Reading a nanobody's interface with a Fels-1 prophage protein

The starting design is a nanobody of 120 residues that meets its target with all three of its binding loops, CDR1, CDR2 and CDR3, plus a little of its framework. The target is a Fels-1 Prophage Protein-like sequence from Betaproteobacteria, possibly a single domain of the full protein.

Target sequence: MSKTLLITMLLTSTSLFASGLDYKPGAICDKKAGFCADMQGVSVALTKEYLGAKAEQKLMDRINKVGAADFDPTWFTMSGGLTCKTKEKTCWSSRYGDKVDAKATKTLFGS

Starting nanobody: QVQLQESGGGLVQPGGSLRLSCAASGSISGIHGMGWYRQAPGKQREQVATIAQLGTTDYADSVKGRFTISRDNAKNTVYLQMNSLKPEDTAVYYCNALAKGDGDSPEESWGQGTQVTVSS

Folding the sequences together gives this model.
């Protein structure tokens, strides 16, 4: 009679609130804000791929309202205050740049 | 340099509403985000609401559900709609802009402030 080894799944300790952001290979998506970004910044193509054509169109409308000369896809803020600058290859947990967000930074820039 | 001009402050009874406006002028092409901060007598200045280029908003917990920030990009103006006002909302409200300065360094610009007083 073989005995089946029962592996009890140990739930690790409760963690701090996670943002509502969806972390994908090389990209971060924010359904609430309605856009995705990668290592080059705000991405219309990834927004279409992961969030759909409606989200893409709304993103394009917002970019057009900002104006192509004024919009900076390399400096963006997502829900919860996550702020990234792709030229610095860094994300921070707030718009003030006080604390590096290691998870977002690694996701977008690999470090 | 960015110049900020606030308007819409005043005296209002508890439960009332006000709408603040902040128009940006000058070197506005580099503005990444705008927002509202407030300072009550004897207290530190605190963030109330911010809005980024693509419309991502953030609110202080004390104002969530009562205050709404919005932006009109064609006018380079942000608004703060303040509903269900409480005496605790009494403060000077400052408009703030975060923009690229010379050499891509972040720069903050501040308005002169507008008084909001919530009292019966």
């Amino acid at each position: 009679m073989s005995k089946t080894l029962l592996i009890t799944m140990l739930l690790t300790s409760t963690s701090l609130f996670a943002s509502g952001l969806d972390y994908k290979p090389g990209a971060i998506c924010d359904k609430k804000a309605g856009f995705c970004a990668d290592m080059q910044g705000v991405s219309v193509a990834l927004t279409k791929e992961y969030l759909g054509a409606k989200a893409e169109q709304k993103l394009m409308d917002r970019i057009n309202k900002v104006g192509a000369a004024d919009f900076d896809p390399t400096w963006f803020t997502m829900s919860g205050g996550l702020t990234c600058k792709t030229k610095e290859k860094t994300c921070w947990s707030s718009r003030y740049g006080d604390k590096v967000d290691a998870k977002a930074t690694k996701t977008l820039f690999g470090s | 340099q960015v110049q900020l001009q606030e308007s819409g402050g005043g005296l209002v009874q508890p439960g009332g509403s006000l709408r603040l406006s902040c128009a940006a002028s000058g070197s506005i092409s580099g503005i990444h985000g705008m927002g509202w901060y407030r300072q009550a007598p004897g207290k530190q200045r605190e963030q109330v609401a911010t809005i980024a280029q693509l419309g991502t908003t953030d609110y202080a917990d004390s104002v969530k559900g009562r205050f709404t920030i919005s932006r009109d990009n064609a006018k380079n103006t942000v608004y703060l709609q303040m509903n269900s006002l409480k005496p605790e909302d009494t403060a000077v409200y400052y408009c703030n802009a975060l923009a690229k300065g010379d050499g891509d360094s972040p720069e903050e610009s501040w308005g002169q402030g507008t008084q909001v007083t919530v009292s019966s």

Residues are numbered sequentially along each chain, with no antibody numbering scheme. Every structure and binding effect here comes from computation, not from measurement.

In the starting model, His32 in the binder's CDR1 lies along a target strand, touching Trp75, Phe76 and Thr77. From CDR2, Gln53 reaches the target loop around Phe71, Leu54 sits among hydrophobic side chains, and Thr56 rests against Thr77 and Met78. CDR3 lays Leu98 on the target's Trp75 and pairs Lys100 with its Asp72, while the framework's Tyr37 meets the target's Tyr96. Each variant is built on the current lead, the best design so far, and compared with it.

Do S29D and H32G, both in CDR1, help or hurt? They are predicted to hurt badly. The binder's Ser29 only grazes the target's Asp70, but His32 hydrogen-bonds to Thr77 and the Trp75 backbone while packing against Trp75 and Phe76. After the swaps, the model finds no convincing way to dock. Glycine has no side chain to do the histidine's work, and Asp29 may repel Asp70, so either could be responsible.

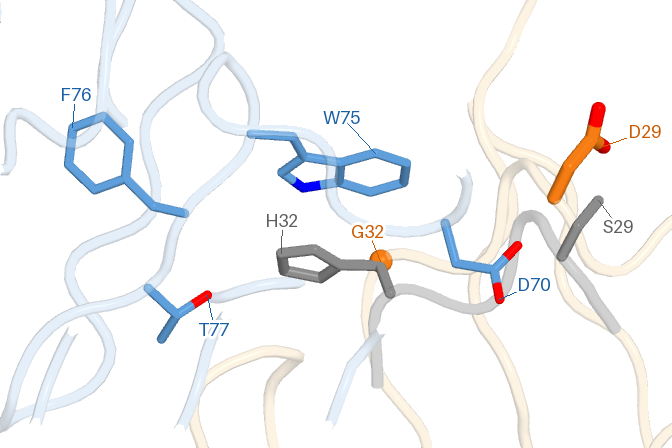
H32G and S29D near the target's Asp70, Trp75, Phe76 and Thr77, with old side chains in gray, new ones in orange and target residues in blue. Throughout, dashed lines are the polar contacts of just the one model drawn; the text counts only contacts that most of the models share.

Suppose T50S and T56R were introduced into CDR2. What would happen to binding? It would probably weaken sharply. In the current lead, Thr50 leans on the target's Arg95, and Thr56 hydrogen-bonds to the Thr77 backbone while packing against Thr77 and Met78. The variant has no reliable placement. A long, charged arginine may be a poor fit where a compact threonine lies against a strand, though serine's missing methyl group could matter too.

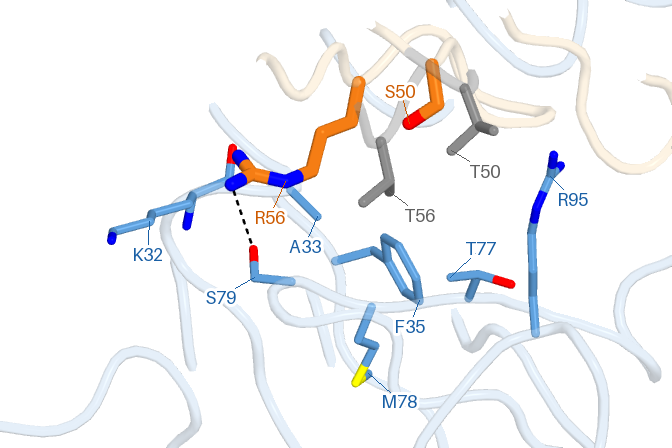
T56R and T50S, with the target's Thr77, Met78 and Arg95 among the surrounding residues.

Is binding gained or reduced with H32D and P106Y? Reduced, the model predicts. Asp32 still touches the target's Trp75 but gives up the histidine's hydrogen bonds. In CDR3, where Pro106 only brushes the target's Lys85, tyrosine packs against both Lys85 and Trp75, and the backbone of the binder's Gly33 picks up a hydrogen bond to Arg95. One reading is that these gains cannot replace the bonds to the strand: a charged aspartate has no side-chain hydrogen to donate to a backbone carbonyl.

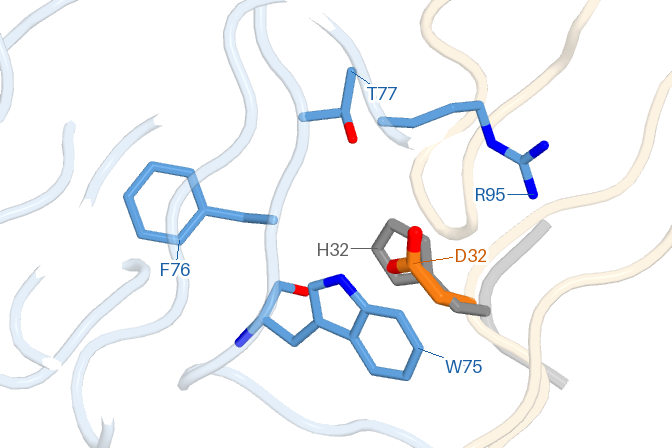
H32D beside the target's Trp75, Phe76, Thr77 and Arg95.

Does I28V help or hurt? Neither, by prediction. This CDR1 position has no lasting contact with the target as isoleucine or as valine, and trimming one carbon from it seems to go unnoticed at the interface.

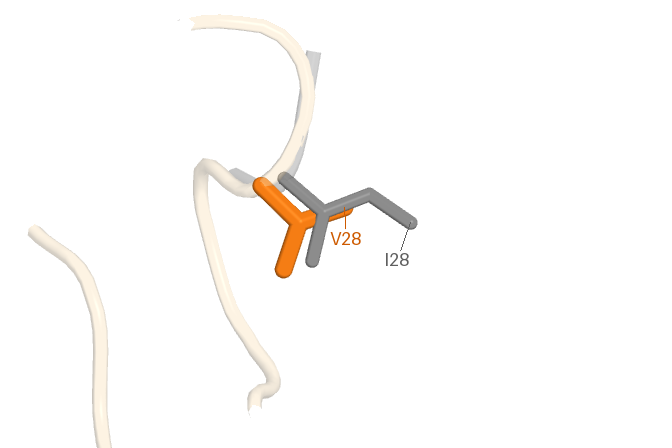
I28V, with no target residue near enough to show.

What would happen if the binder carried H32L and D58Y? Binding would likely be much weaker. Asp58 in CDR2 has no steady partner on the target, whereas His32 is bonded to the strand, and with both replaced no dependable complex emerges. Leucine offers similar bulk to histidine but cannot hydrogen-bond through its side chain. That is a plausible cause, although the new tyrosine cannot be ruled out.

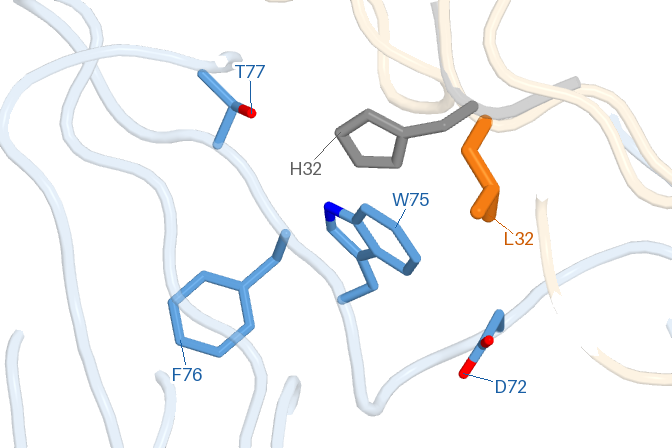
H32L next to the target's Asp72, Trp75, Phe76 and Thr77.

Is binding gained or reduced with H32S alone? Greatly reduced, in the prediction, and the nanobody no longer settles into a credible position. This time the loss belongs to position 32 alone. Serine can form hydrogen bonds, but it is probably too short to reach the target's Trp75 backbone and cover the neighboring surface as histidine does.

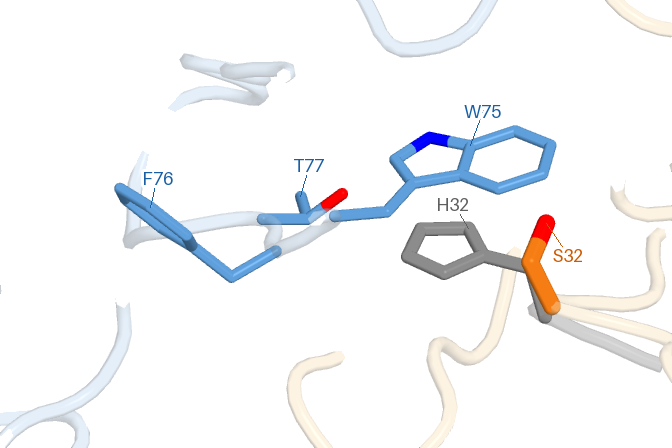
H32S facing the target's Trp75, Phe76 and Thr77.

Do T56M and D58K help or hurt? They are expected to hurt a great deal, and the docking again becomes uncertain. Methionine removes the binder's hydrogen bond to Thr77 and puts a longer chain beside the target's Met78. Lysine reverses the charge at a position with no steady target contact. Crowding at position 56 would fit the arginine result too, but both variants carry a second swap. The starting design is still the current lead.

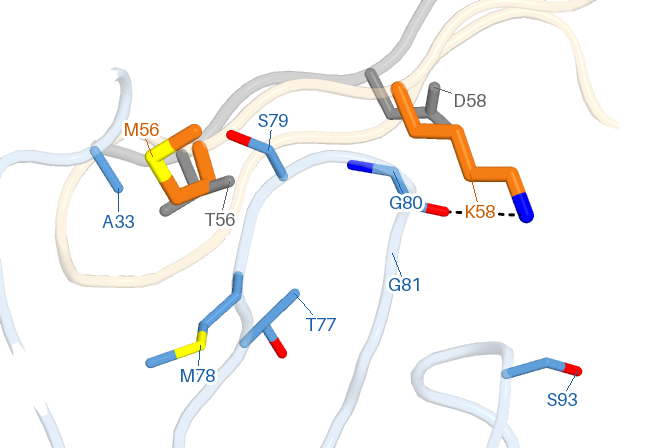
T56M and D58K near the target's Thr77, Met78, Ser79 and Ser93.

Suppose H32N and T56V went in together. What would binding do? It would likely improve. The binder's Asn32 keeps the hydrogen bond to the target's Trp75 backbone, adds another to that residue and still packs against it, while letting go of Phe76 and Thr77. Val56 also leaves Thr77 but stays against Met78.

Asparagine's amide can donate a hydrogen bond at about the same reach as a histidine ring nitrogen, something aspartate, leucine, serine and glycine cannot offer. Valine keeps threonine's branched shape with a greasier surface, a reasonable match for methionine. The credit cannot be split between them, and both carry forward in the new current lead.

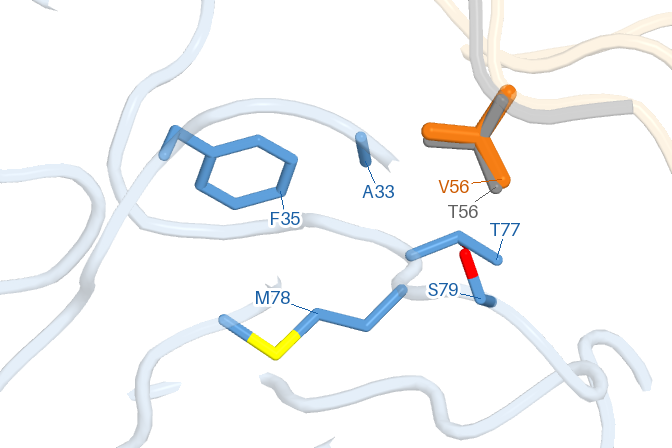
T56V beside the target's Phe35, Thr77, Met78 and Ser79.

Is binding gained or reduced with Q53W and K100R? The model has it sharply reduced. The binder's Gln53 hydrogen-bonds to the backbones of the target's Asp70 and Asp72 and packs on Phe71. Tryptophan keeps the Asp70 and Phe71 contacts and reaches Ile63 and Val66 on a helix, but drops the bond to Asp72. Arg100 makes the same contacts as the lysine. Elsewhere, the binder's Ala52 comes against Thr77, and Asn32 loses its added bond to Trp75. The bulky ring may be shifting the loops, gaining hydrophobic contact at the expense of well-placed hydrogen bonds.

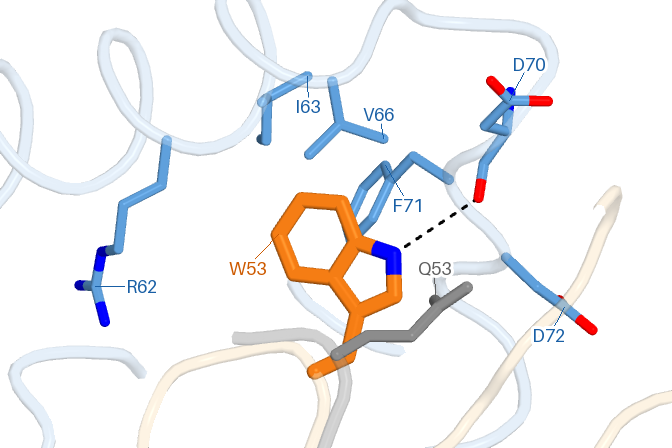
Q53W among the target's Ile63, Val66, Asp70, Phe71 and Asp72.

Does G33S help or hurt? Neither, as far as the model can tell. Gly33 in CDR1 hardly touches the target's Arg95. Serine hydrogen-bonds to it, and so now does the binder's Tyr37. The new bonds may be worth little because an arginine on a surface loop can be satisfied by water instead.

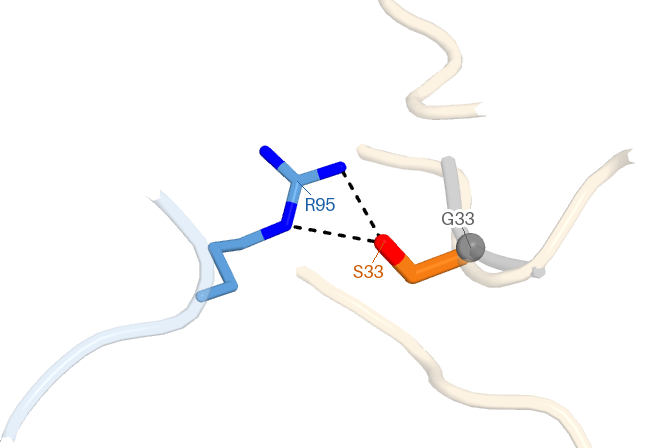
G33S with the target's Arg95.

If A99S and K100R were introduced into CDR3, what would happen to binding? Probably very little. Position 99 only skims the target's Trp75 either way. Arg100 preserves the salt bridge to Asp72 and the packing on Trp75, and it no longer sits close to the like-charged Lys87. Either positive residue seems to serve here, which points to Q53W as the likelier source of the earlier loss.

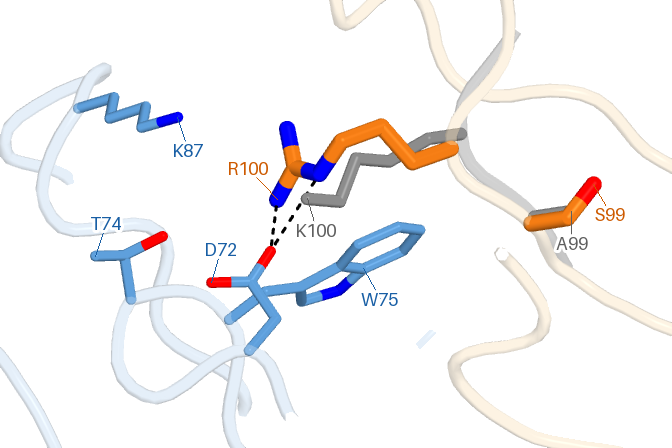
K100R and A99S near the target's Asp72, Thr74, Trp75 and Lys87.

Is binding gained or reduced with L54K? Heavily reduced, according to the prediction. The binder's Leu54 nestles among the target's Phe35, Val42, Leu59 and Phe71, with its backbone hydrogen-bonded to Arg62. With lysine there, no trustworthy docking remains. The likely reason is the cost of pulling a charge out of water into a greasy pocket, especially with a positive arginine nearby.

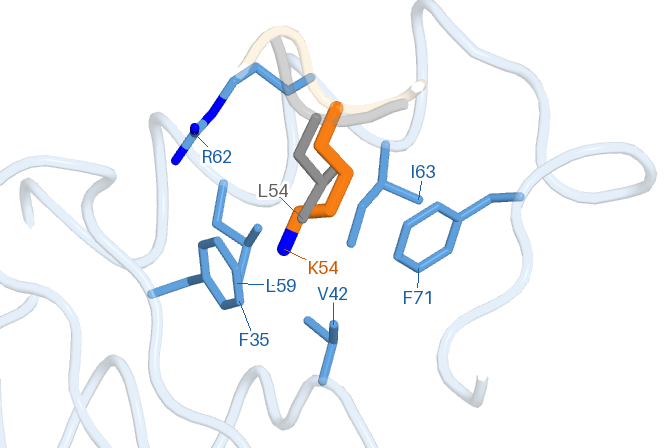
L54K laid onto the earlier design's pose, among the target's Phe35, Val42, Leu59, Arg62 and Phe71.

Does S105T help or hurt? It is predicted to do neither. This CDR3 residue makes no sustained contact before or after the swap, so the extra methyl group has nothing on the target to press against.

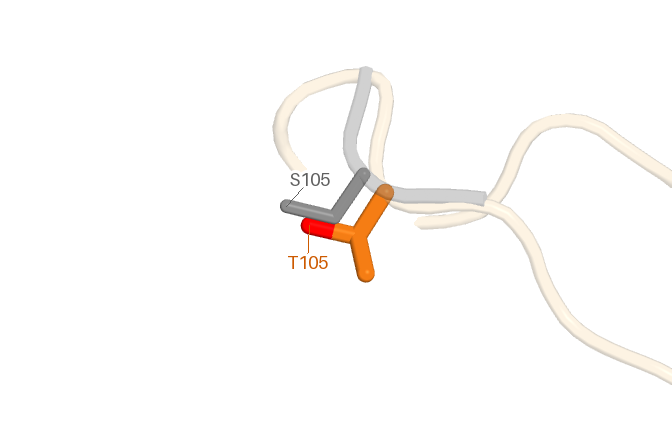
S105T, with no target residue within drawing distance.

Suppose P106T were introduced. What would happen to binding? It would likely improve. In the current lead, the binder's Pro106 packs against the target's Trp75. Threonine keeps that contact and adds a hydrogen bond to Lys85, while the binder's Asn32 gains one to Arg95. Threonine plausibly suits a spot between an aromatic ring and a lysine because it carries both a methyl group and a hydroxyl. The swap joins H32N and T56V in the current lead.

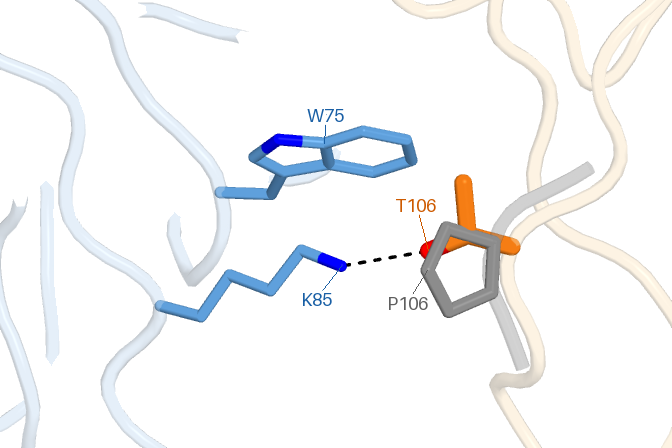
P106T with the target's Trp75 and Lys85.

Is binding gained or reduced with N32S and D104Y? Reduced by a wide margin, the model says. Ser32 still touches the target's Trp75 but loses the asparagine's bonds to that backbone and to Arg95. In CDR3, Asp104 forms a salt bridge with the target's Lys87, and tyrosine trades it for packing against Lys87 and Glu88. The binder's Lys100 also gains contact with Trp75. Serine's earlier showing at position 32 makes it a strong suspect, so the salt bridge's own worth stays unclear.

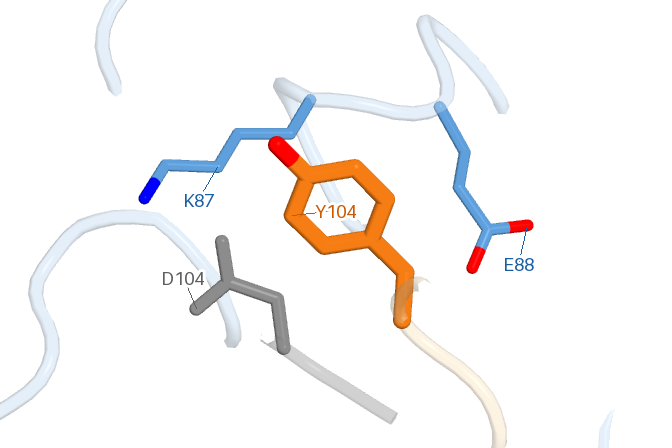
D104Y beside the target's Lys87 and Glu88.

Does T50Q help or hurt? Neither, in the model. The binder's Thr50 now only brushes the target's Arg95, and the longer glutamine both packs against it and hydrogen-bonds to it. Meanwhile Asn32 loses its own bond to Arg95, so the arginine may simply have changed partners.

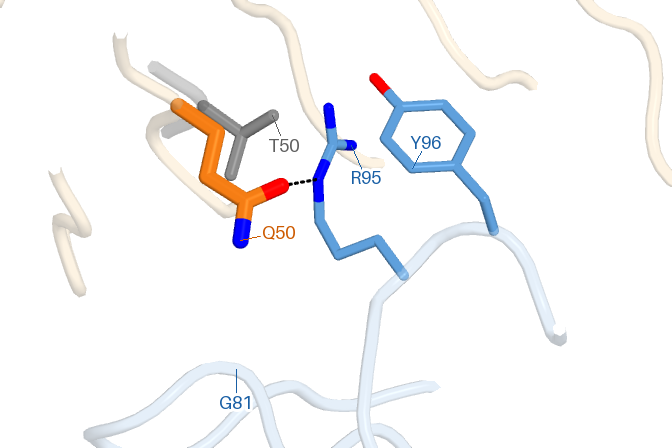
T50Q near the target's Gly81, Arg95 and Tyr96.

What would S29N do to binding? Probably next to nothing. Asparagine turns this CDR1 position's glancing touch on the target's Asp70 into a packing contact, but it makes no hydrogen bond, and the extra contact appears too minor to matter.

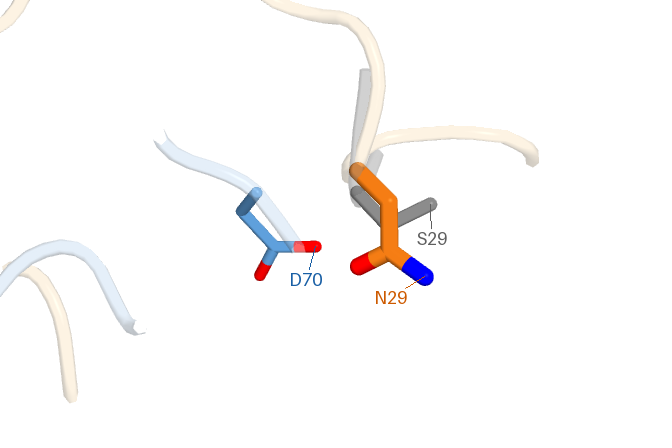
S29N next to the target's Asp70.

The best design overall carries H32N, T56V and P106T. It is predicted to bind far better than the starting nanobody, and its interface is modelled with confidence.

Final nanobody: QVQLQESGGGLVQPGGSLRLSCAASGSISGINGMGWYRQAPGKQREQVATIAQLGVTDYADSVKGRFTISRDNAKNTVYLQMNSLKPEDTAVYYCNALAKGDGDSTEESWGQGTQVTVSS

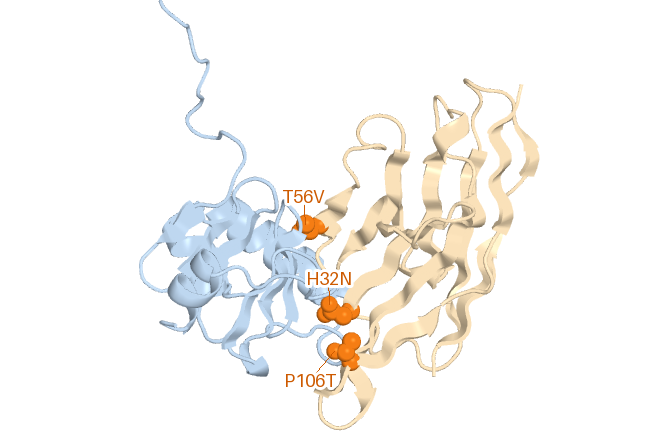
The whole final complex, with the target in pale blue, the binder in pale orange and the side chains changed by H32N, T56V and P106T as orange spheres.

So what does this target want from a binder? The predictions favor a mid-sized hydrogen-bond donor at binder position 32, asparagine in the best design, to engage the target's Trp75 backbone. They favor leucine at 54 for the pocket formed by Phe35, Val42, Leu59 and Phe71, and glutamine at 53 for the backbone of Asp70 and Asp72. Compact, branched side chains suit positions 56 and 106, with valine against Met78 and threonine touching both Trp75 and Lys85.

Around these, the favored design keeps a positive residue at 100 for the target's Asp72 and an aspartate at 104 for its Lys87. The binder's Tyr37, Asn96 and Leu98 gather around the target's Tyr96, with Leu98 also touching Trp75 and Arg95, though no swap tests those binder positions.

The clearest things to avoid, by prediction, are serine at 32 and lysine at 54. Glycine, leucine or aspartate at 32, tryptophan at 53, long side chains at 56 and tyrosine at 104 also look unfavorable, but each appears only alongside another swap. Extra bonds to the target's Arg95 from positions 33 or 50, and small changes at 28, 29, 99 or 105, are expected to make little difference.